# Nanobody variants against a Nocardia N-acetyltransferase

The target is an N-acetyltransferase from Nocardia, or possibly one domain of it. The site is a mostly helical surface with both charged and hydrophobic side chains.

Target sequence: MREVISAPDWNRDPGNTTTAMVVTVTDHVAALPHRWWGRALVWNPEMRGPATTFRWDLLSGIADAADADRIAEALFSVVRDEAALYFVPEASLLTANLLLAAVRGGRTLTDVLDWIHTGDLREPYRLLDMSGEDGPTADLDTFREAPAGEQAAIWAVARQAMLPLDYGPILAALGAHAGAGSTIEQLPVLGAGALAAHREIFVVEVPGTRSAGVAAALRAELLLAAHEAGLSTHVVNIGTERRSA

Starting nanobody (VHH): QVQLQESGGGLVQPGGSLRLSCAASGFLFFIAYMSWVRQAPGEGREWVSYINVAVGLTYYADSVKGRFTIARDNVKNTLYLLMDSLKSDDTAVYYCARNKTPRPRSLTVDAIDVWGQGTQVTVSS

Backbone model:
């Protein structure tokens, strides 16, 4: 028996499309009515349940440092290990500045992952400096002045939070190429603004999975984009657990 | 017009518990960055806790870790601070606050653009 706390109201008024819906789904994705899957855009790169129908350009939501901070915090929202949590604020800031560097330099999410994997600050620093990003460059200066053991711990936490993006289907669903033969690579790439205009979007967010942090980031960006478009939004969880404060 | 209104403060014995509430209006609470800040008598303001409301990421000052819990209710547009194992050192006016941007690790007083009026918490026998 599957436990479902609530079912979403997918269609309040077919003639009135002022409502945007953003849905997170847990282990019970298959319980969603299949008729809704044919009408909705689906982001589900781990392929349990409905197939993904679009790729999200994660970097497209970043116009400035505050946007990068927002996206990084969402990516780090799934870190639960207490030793890692001590370093999450600094790892999130470091990652945000690398994301911004990629945007400013016309680089890709794959470049950001490579910088994090190798610990390379030279190129991202150069890109931020050339773009006049004085706050982010000062942040990187502060990071480089920290004790070497502290720097290593911060890199380790950033790599931990970014591990899900090493999984090809997730990376491809974020607008990057995963390699030959991926069906996700053939899907349209959409930014949050275009997605919000569609109105019926399923973001499959299953706690504890590889994609949970990225799904949380996409959900947050969709809520913001829908609001900026003047749309009402609902977040509905279809899962086994009761929601609590 | 942005407003934050705290409630739930009071007198409690050491080891006791309180729940503070903050009713938010006039802005997009469900994607906001929110903090609790406290001010003990004769001291400056001290950041206590932070939440990214959209995704639930939380941070705590070392002085309250394990004892305090920040939470939110997006239906009621309400921020909470659940305070357990209260000590006399926790006596302060507690402020609900909104951060301009997500801010992870420094004291965030300068990053705050909206303040509530505060609610008094007194831990005494």
């Amino acid at each position: 028996m599957r436990e479902v706390i609530s079912a979403p109201d997918w269609n309040r008024d077919p003639g009135n499309t002022t409502t945007a819906m953003v849905v997170t789904v847990t282990d019970h994705v298959a319980a969603l009515p299949h008729r809704w899957w044919g009408r909705a855009l689906v982001w589900n790169p781990e392929m349990r349940g409905p197939a993904t129908t679009f790729r999200w350009d994660l970097l497209s939501g970043i116009a400035d440092a505050a946007d990068a901070d927002r996206i990084a915090e969402a990516l780090f929202s799934v870190v639960r290990d207490e030793a890692a949590l001590y370093f999450v604020p600094e790892a999130s800031l470091l990652t945000a500045n690398l994301l911004l560097a990629a945007v400013r330099g016309g680089r890709t999410l794959t470049d950001v992952l490579d910088w994090i994997h190798t610990g390379d600050l030279r190129e991202p620093y150069r890109l931020l400096d050339m773009s006049g990003e004085d706050g982010p460059t000062a942040d990187l200066d502060t990071f480089r002045e920290a004790p070497a053991g502290e720097q290593a711990a911060i890199w380790a936490v950033a790599r931990q939070a970014m591990l899900p993006l090493d999984y090809g289907p997730i990376l491809a669903a974020l607008g990057a190429h995963a390699g030959a033969g991926s069906t996700i690579e053939q899907l349209p790439v959409l930014g949050a603004g275009a997605l919000a205009a569609h109105r019926e979007i399923f973001v499959v967010e299953v706690p504890g999975t590889r994609s949970a942090g990225v799904a949380a980031a996409l959900r947050a960006e969709l809520l913001l984009a829908a609001h900026e478009a003047g749309l009402s939004t609902h977040v509905v969880n279809i899962g086994t657990e009761r929601r609590s404060a | 017009q942005v407003q934050l209104q705290e409630s739930g403060g009071g007198l409690v014995q050491p080891g006791g518990s309180l729940r503070l509430s903050c009713a938010a209006s006039g802005f997009l609470f469900f994607i906001a960055y929110m903090s609790w800040v406290r001010q003990a008598p004769g001291e400056g303001r001290e950041w206590v806790s932070y939440i990214n409301v959209a995704v639930g990421l939380t941070y705590y000052a070392d002085s309250v870790k394990g004892r305090f819990t920040i939470a939110r209710d997006n239906v009621k547009n309400t921020l909470y601070l659940l305070m357990d194992s209260l000590k006399s050192d926790d006596t302060a006016v507690y402020y609900c606050a909104r951060n301009k941007t997500p801010r992870p690790r420094s004291l965030t007083v300068d990053a705050i653009d909206v303040w509530g009026q505060g609610t008094q918490v007194t831990v005494s026998s």

All structures and outcomes here are computational predictions, assessed at the binding interface rather than measured. Residues are numbered sequentially along each chain, not by an antibody scheme. Every swap is in the binder and is made on the parent, the best design so far.

1. Tyr59Leu + Arg103Gly. Tyr59 in CDR2 rests on target Val88 and Pro89, while Arg103 in CDR3 only grazes target Glu73 and Leu93. The mutant is predicted to far outperform the starting design and becomes the parent. The pose shifts, Leu59 meets target Leu85 and Pro89, and the Gly103 backbone hydrogen-bonds to target Glu73. Glycine may let the loop approach that carboxylate, though either swap could account for the gain.

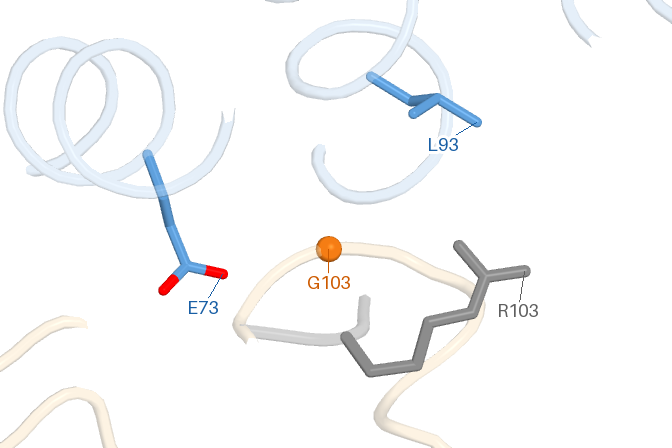
Arg103Gly beside target Glu73 and Leu93, with the old side chain in gray, the new residue in orange and the target in blue. Each close-up shows one of several predicted models, with close polar atoms joined by dashes; the text follows the consensus of the predictions, so the two can differ.

2. Val55Leu + Arg105Glu. Val55 in CDR2 sits against target Ala74, Ser77 and Ala216, and Arg105 in CDR3 forms a salt bridge with target Asp139. In this binder, the pair sharply reduces predicted binding. The mutant cannot be placed reliably on the target. Leucine may be too long for the space, and glutamate would be expected to repel Asp139.

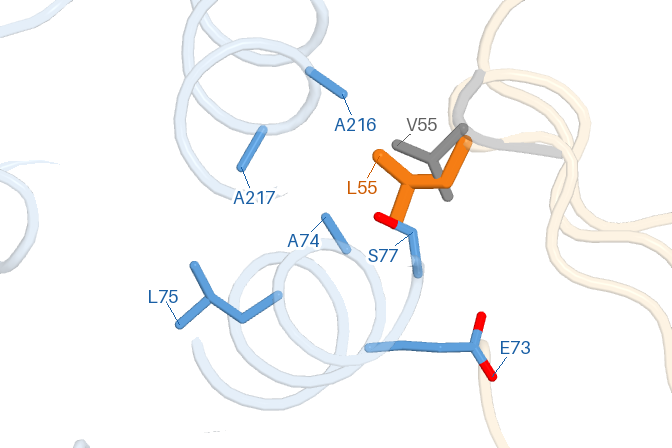
Val55Leu laid onto the parent's pose, near target Ala74, Ser77 and Ala216.

3. Phe30Met + Val55Trp. Phe30 in CDR1 leans on target Leu223, and Val55 on target Ala74, Ser77 and Ala216. The computed outcome is a large loss of binding. No dependable pose emerges. An indole probably crowds the helices around binder position 55, but a cost from methionine cannot be excluded.

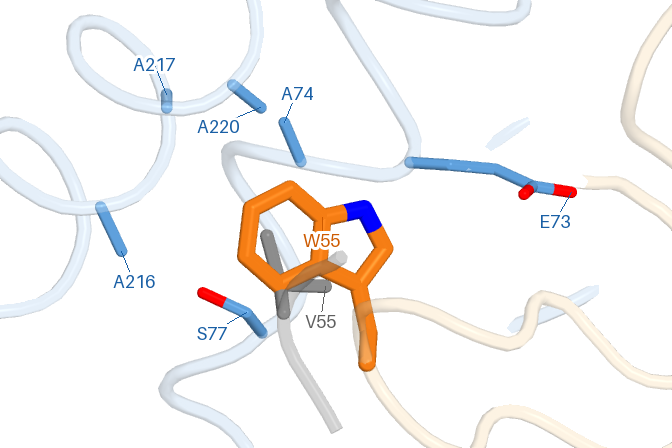
Val55Trp among target Ala74, Ser77, Ala216 and Ala220.

4. Val55Tyr. This swap changes only the valine that touches target Ala74, Ser77 and Ala216. The mutant is predicted to bind far more weakly than the parent. Tyr55 contacts target Glu73, Ala74, Ser77, Ala217 and Ala220, while binder Ala54 loses its backbone hydrogen bond to target Arg219. The ring likely displaces the loop, so touching more of the target need not mean fitting it better.

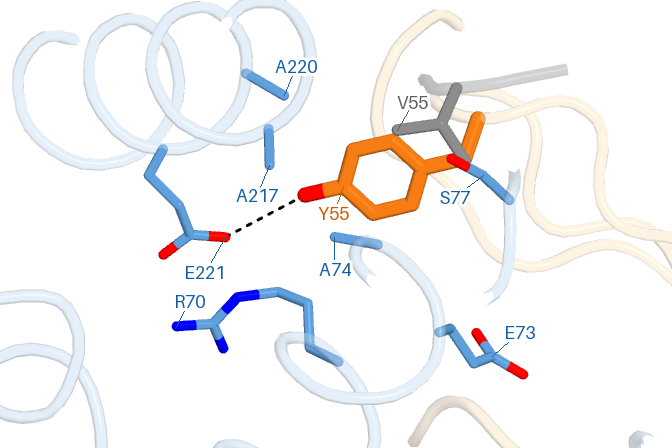
Val55Tyr with target Glu73, Ala74, Ser77, Ala217 and Ala220.

5. Asn52Val + Val55Phe. In CDR2, Asn52 hydrogen-bonds to target Glu73, and Val55 nestles against target Ala74, Ser77 and Ala216. As modelled, this set underperforms the parent by a wide margin. Its placement on the target is uncertain. Valine's side chain cannot replace the asparagine hydrogen bond, and phenylalanine may bring the same crowding as tyrosine.

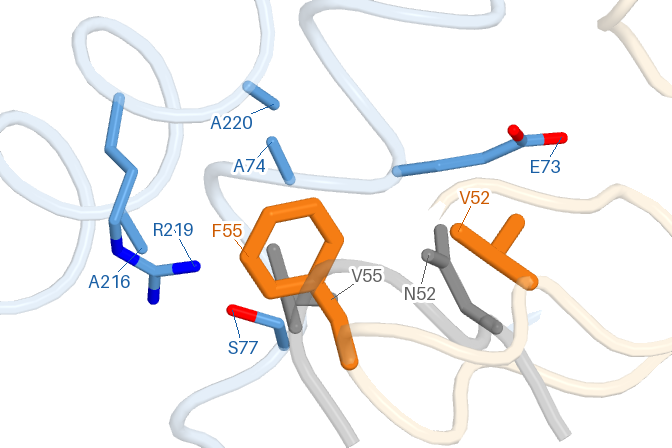
Asn52Val + Val55Phe near target Glu73, Ala74, Ser77 and Ala216.

6. Ala54Glu + Pro102Asn. Ala54 in CDR2 makes a backbone hydrogen bond to target Arg219, and Pro102 in CDR3 lies against target Asp69 and Glu73. Together the swaps greatly reduce predicted binding. There is no trustworthy pose from which to read contacts. Losing proline may loosen CDR3, and glutamate may fit poorly despite the nearby arginine.

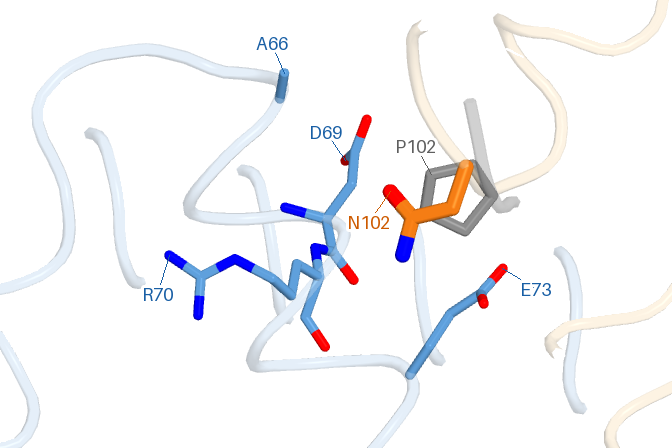
Pro102Asn beside target Ala66, Asp69, Arg70 and Glu73.

7. Leu28Trp + Phe30Glu. In CDR1, Leu28 touches target His227 and Phe30 touches target Leu223. The outcome is a predicted gain in binding, and both swaps pass into the new parent. Trp28 lies against His227 and hydrogen-bonds to it, while Glu30 just brushes target Thr233. Binder Pro102 also gains contact with target Ala66, and binder Arg105 with target Leu93. The benefit could come from either swap, locally or through these CDR3 adjustments.

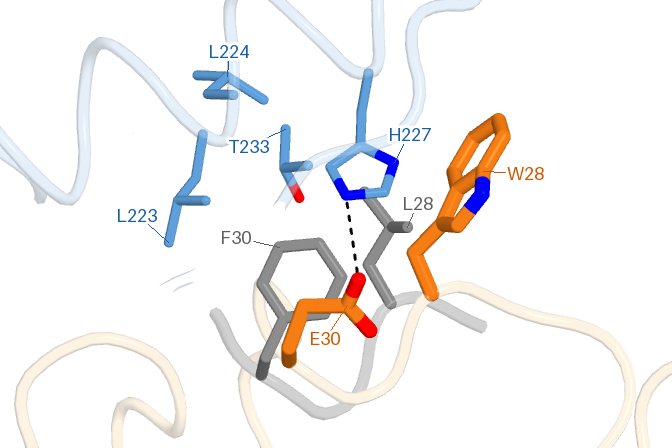
Leu28Trp + Phe30Glu with target Leu223, Leu224, His227 and Thr233.

8. Glu30Leu. Glu30 has only a glancing contact with target Thr233. This mutant is expected to bind about as strongly as the parent, which keeps Glu30. Leu30 finds no lasting partner, suggesting that this position contributes little in this parent.

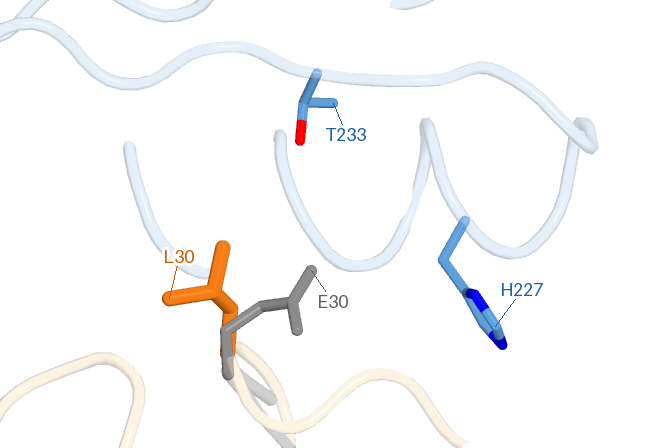
Glu30Leu near target His227 and Thr233.

9. Leu57Glu. Leu57 in CDR2 covers target Glu73, Phe76 and Ser77. In the prediction, the mutant falls far short of the parent. Glu57 still reaches Glu73 and Ser77 but loses Phe76. The likely costs are lost hydrophobic packing and a negative charge placed beside the target's glutamate.

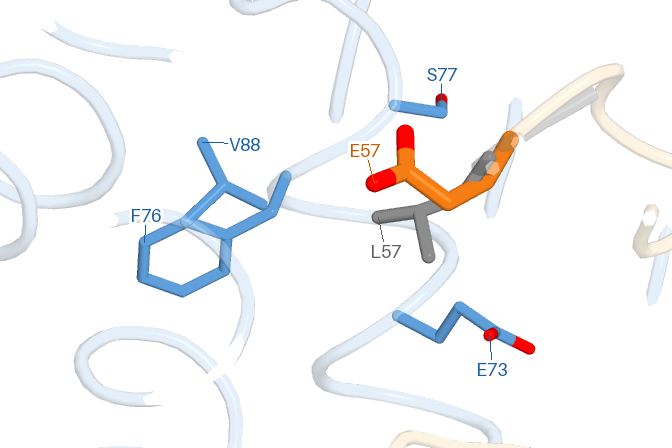
Leu57Glu with target Glu73, Phe76, Ser77 and Val88.

10. Trp28Ala. Trp28 both presses against target His227 and hydrogen-bonds to it. In this binder, the swap boosts predicted binding and is carried forward. Ala28 still touches His227, without the hydrogen bond, and binder Glu30 now settles against that histidine too. The smaller side chain may let CDR1 sit more closely.

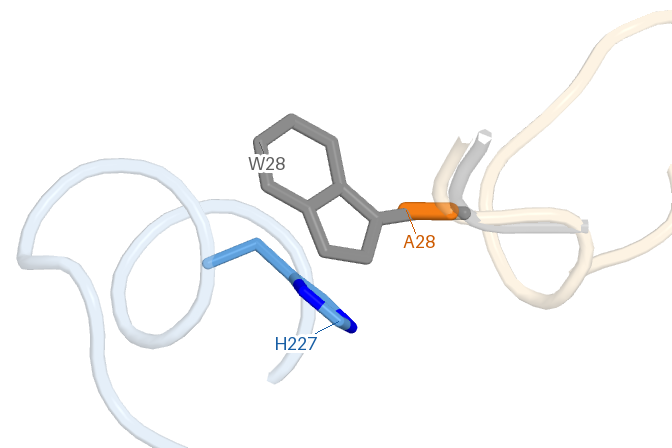
Trp28Ala beside target His227.

11. Gly103Arg + Ala111Leu. In CDR3, the Gly103 backbone hydrogen-bonds to target Glu73, while Ala111 has no consistent target contact. The modelled outcome is a loss of binding. Arg103 bonds instead to the backbone of target Pro89, and Leu111 finds no steady partner. Binder Glu30 loses its packing and a hydrogen bond with target His227, and binder Arg105 no longer rests on target Asp69. Accommodating arginine may disturb the wider interface, though an indirect effect of Leu111 is possible.

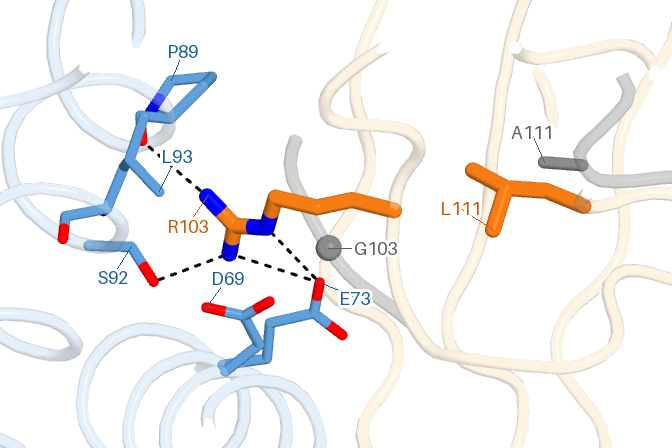
Gly103Arg + Ala111Leu with target Asp69, Glu73, Pro89 and Leu93.

12. Ala28Leu + Tyr50Asn. Ala28 touches target His227, and Tyr50 in CDR2 lies against target Glu73 and hydrogen-bonds to it. The mutant is computed to bind much more weakly than the parent. Leu28 still meets His227, but Asn50 makes no stable contact, the pose shifts, and binder Glu30 loses its hydrogen bonds to target His227 and Thr233. Asparagine is probably too short to reach Glu73, and leucine may also unsettle CDR1.

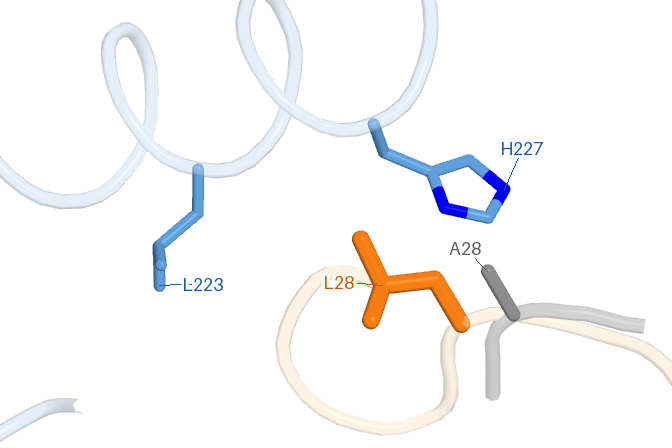
Ala28Leu near target Leu223 and His227.

13. Val55Gln + Thr101Trp. In this parent Val55 contacts target Ala74 and Ser77, and Thr101 in CDR3 contacts target Ala66. The pair is predicted to underperform the parent heavily. Gln55 keeps Ala74 and hydrogen-bonds to target Ser77 and the Ala216 backbone, while Trp101 hardly meets Ala66. Binder Leu57 comes away from target Phe76 and Ser77, and binder Pro102 from Ala66. Either larger side chain may disrupt neighbouring packing, which the new hydrogen bonds apparently cannot repay.

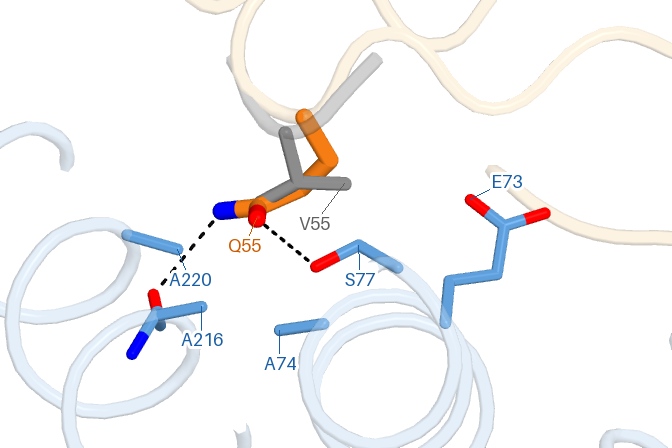
Val55Gln among target Ala74, Ser77, Ala216 and Ala220.

14. Gly103Arg + Pro104Ser. Gly103 bonds through its backbone to target Glu73, and Pro104 rests on target Pro89. These swaps reduce predicted binding. Arg103 keeps the backbone bond, while Ser104 trades Pro89 for target Asp69 and Leu93, hydrogen-bonding to the aspartate. The contacts do not readily explain the loss; glycine and proline may favor a loop shape that suits the site.

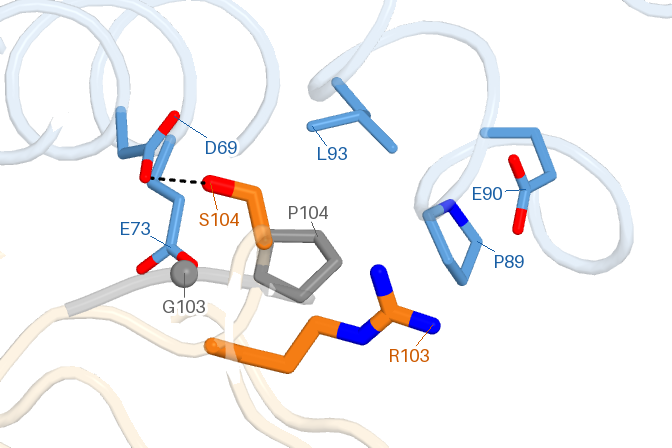
Gly103Arg + Pro104Ser with target Asp69, Glu73, Pro89 and Leu93.

The best design overall is mutant 10, which carries Leu28Ala + Phe30Glu + Tyr59Leu + Arg103Gly relative to the start. It is predicted to bind far better than the starting design, with a confidently modelled interface.

Final sequence: QVQLQESGGGLVQPGGSLRLSCAASGFAFEIAYMSWVRQAPGEGREWVSYINVAVGLTLYADSVKGRFTIARDNVKNTLYLLMDSLKSDDTAVYYCARNKTPGPRSLTVDAIDVWGQGTQVTVSS

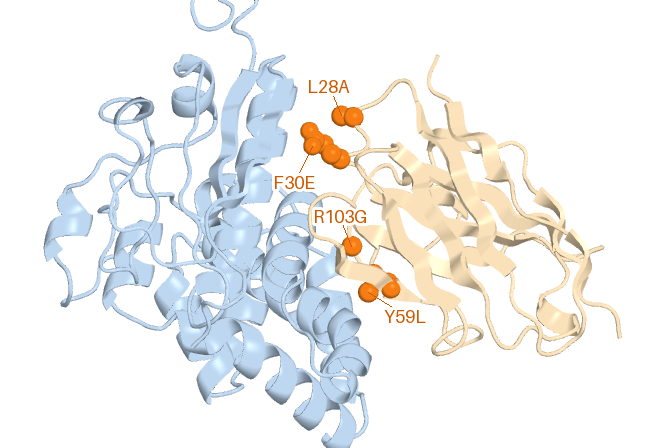
The whole final complex, with the target pale blue, the binder pale orange and the side chains that differ from the start as orange spheres.

The predictions favor a binder organized around target Glu73, which takes hydrogen bonds from binder Tyr50, Asn52 and the Gly103 backbone. Beside these, CDR2 does best with a compact valine at 55, against target Ala74 and Ser77, and a hydrophobic leucine at 57, over target Phe76. Binder Leu59 adds contact with target Pro89.

In CDR3, the favored design keeps Pro102, Gly103 and Pro104, followed by a positive Arg105 that pairs with target Asp69 and Asp139, although these positions are tested only in combined swaps. In CDR1, alanine is preferred to tryptophan at 28. Binder Glu30 ends up hydrogen-bonded to target His227 and Thr233, but leucine does about as well when position 28 is tryptophan.

The predictions argue against an acid at 57 and against extra bulk at 55, where every mutant with a larger residue fares far worse, though only tyrosine is tested alone. More tentatively, they disfavor removing the side chains that bond to target Glu73 or putting arginine at binder position 103.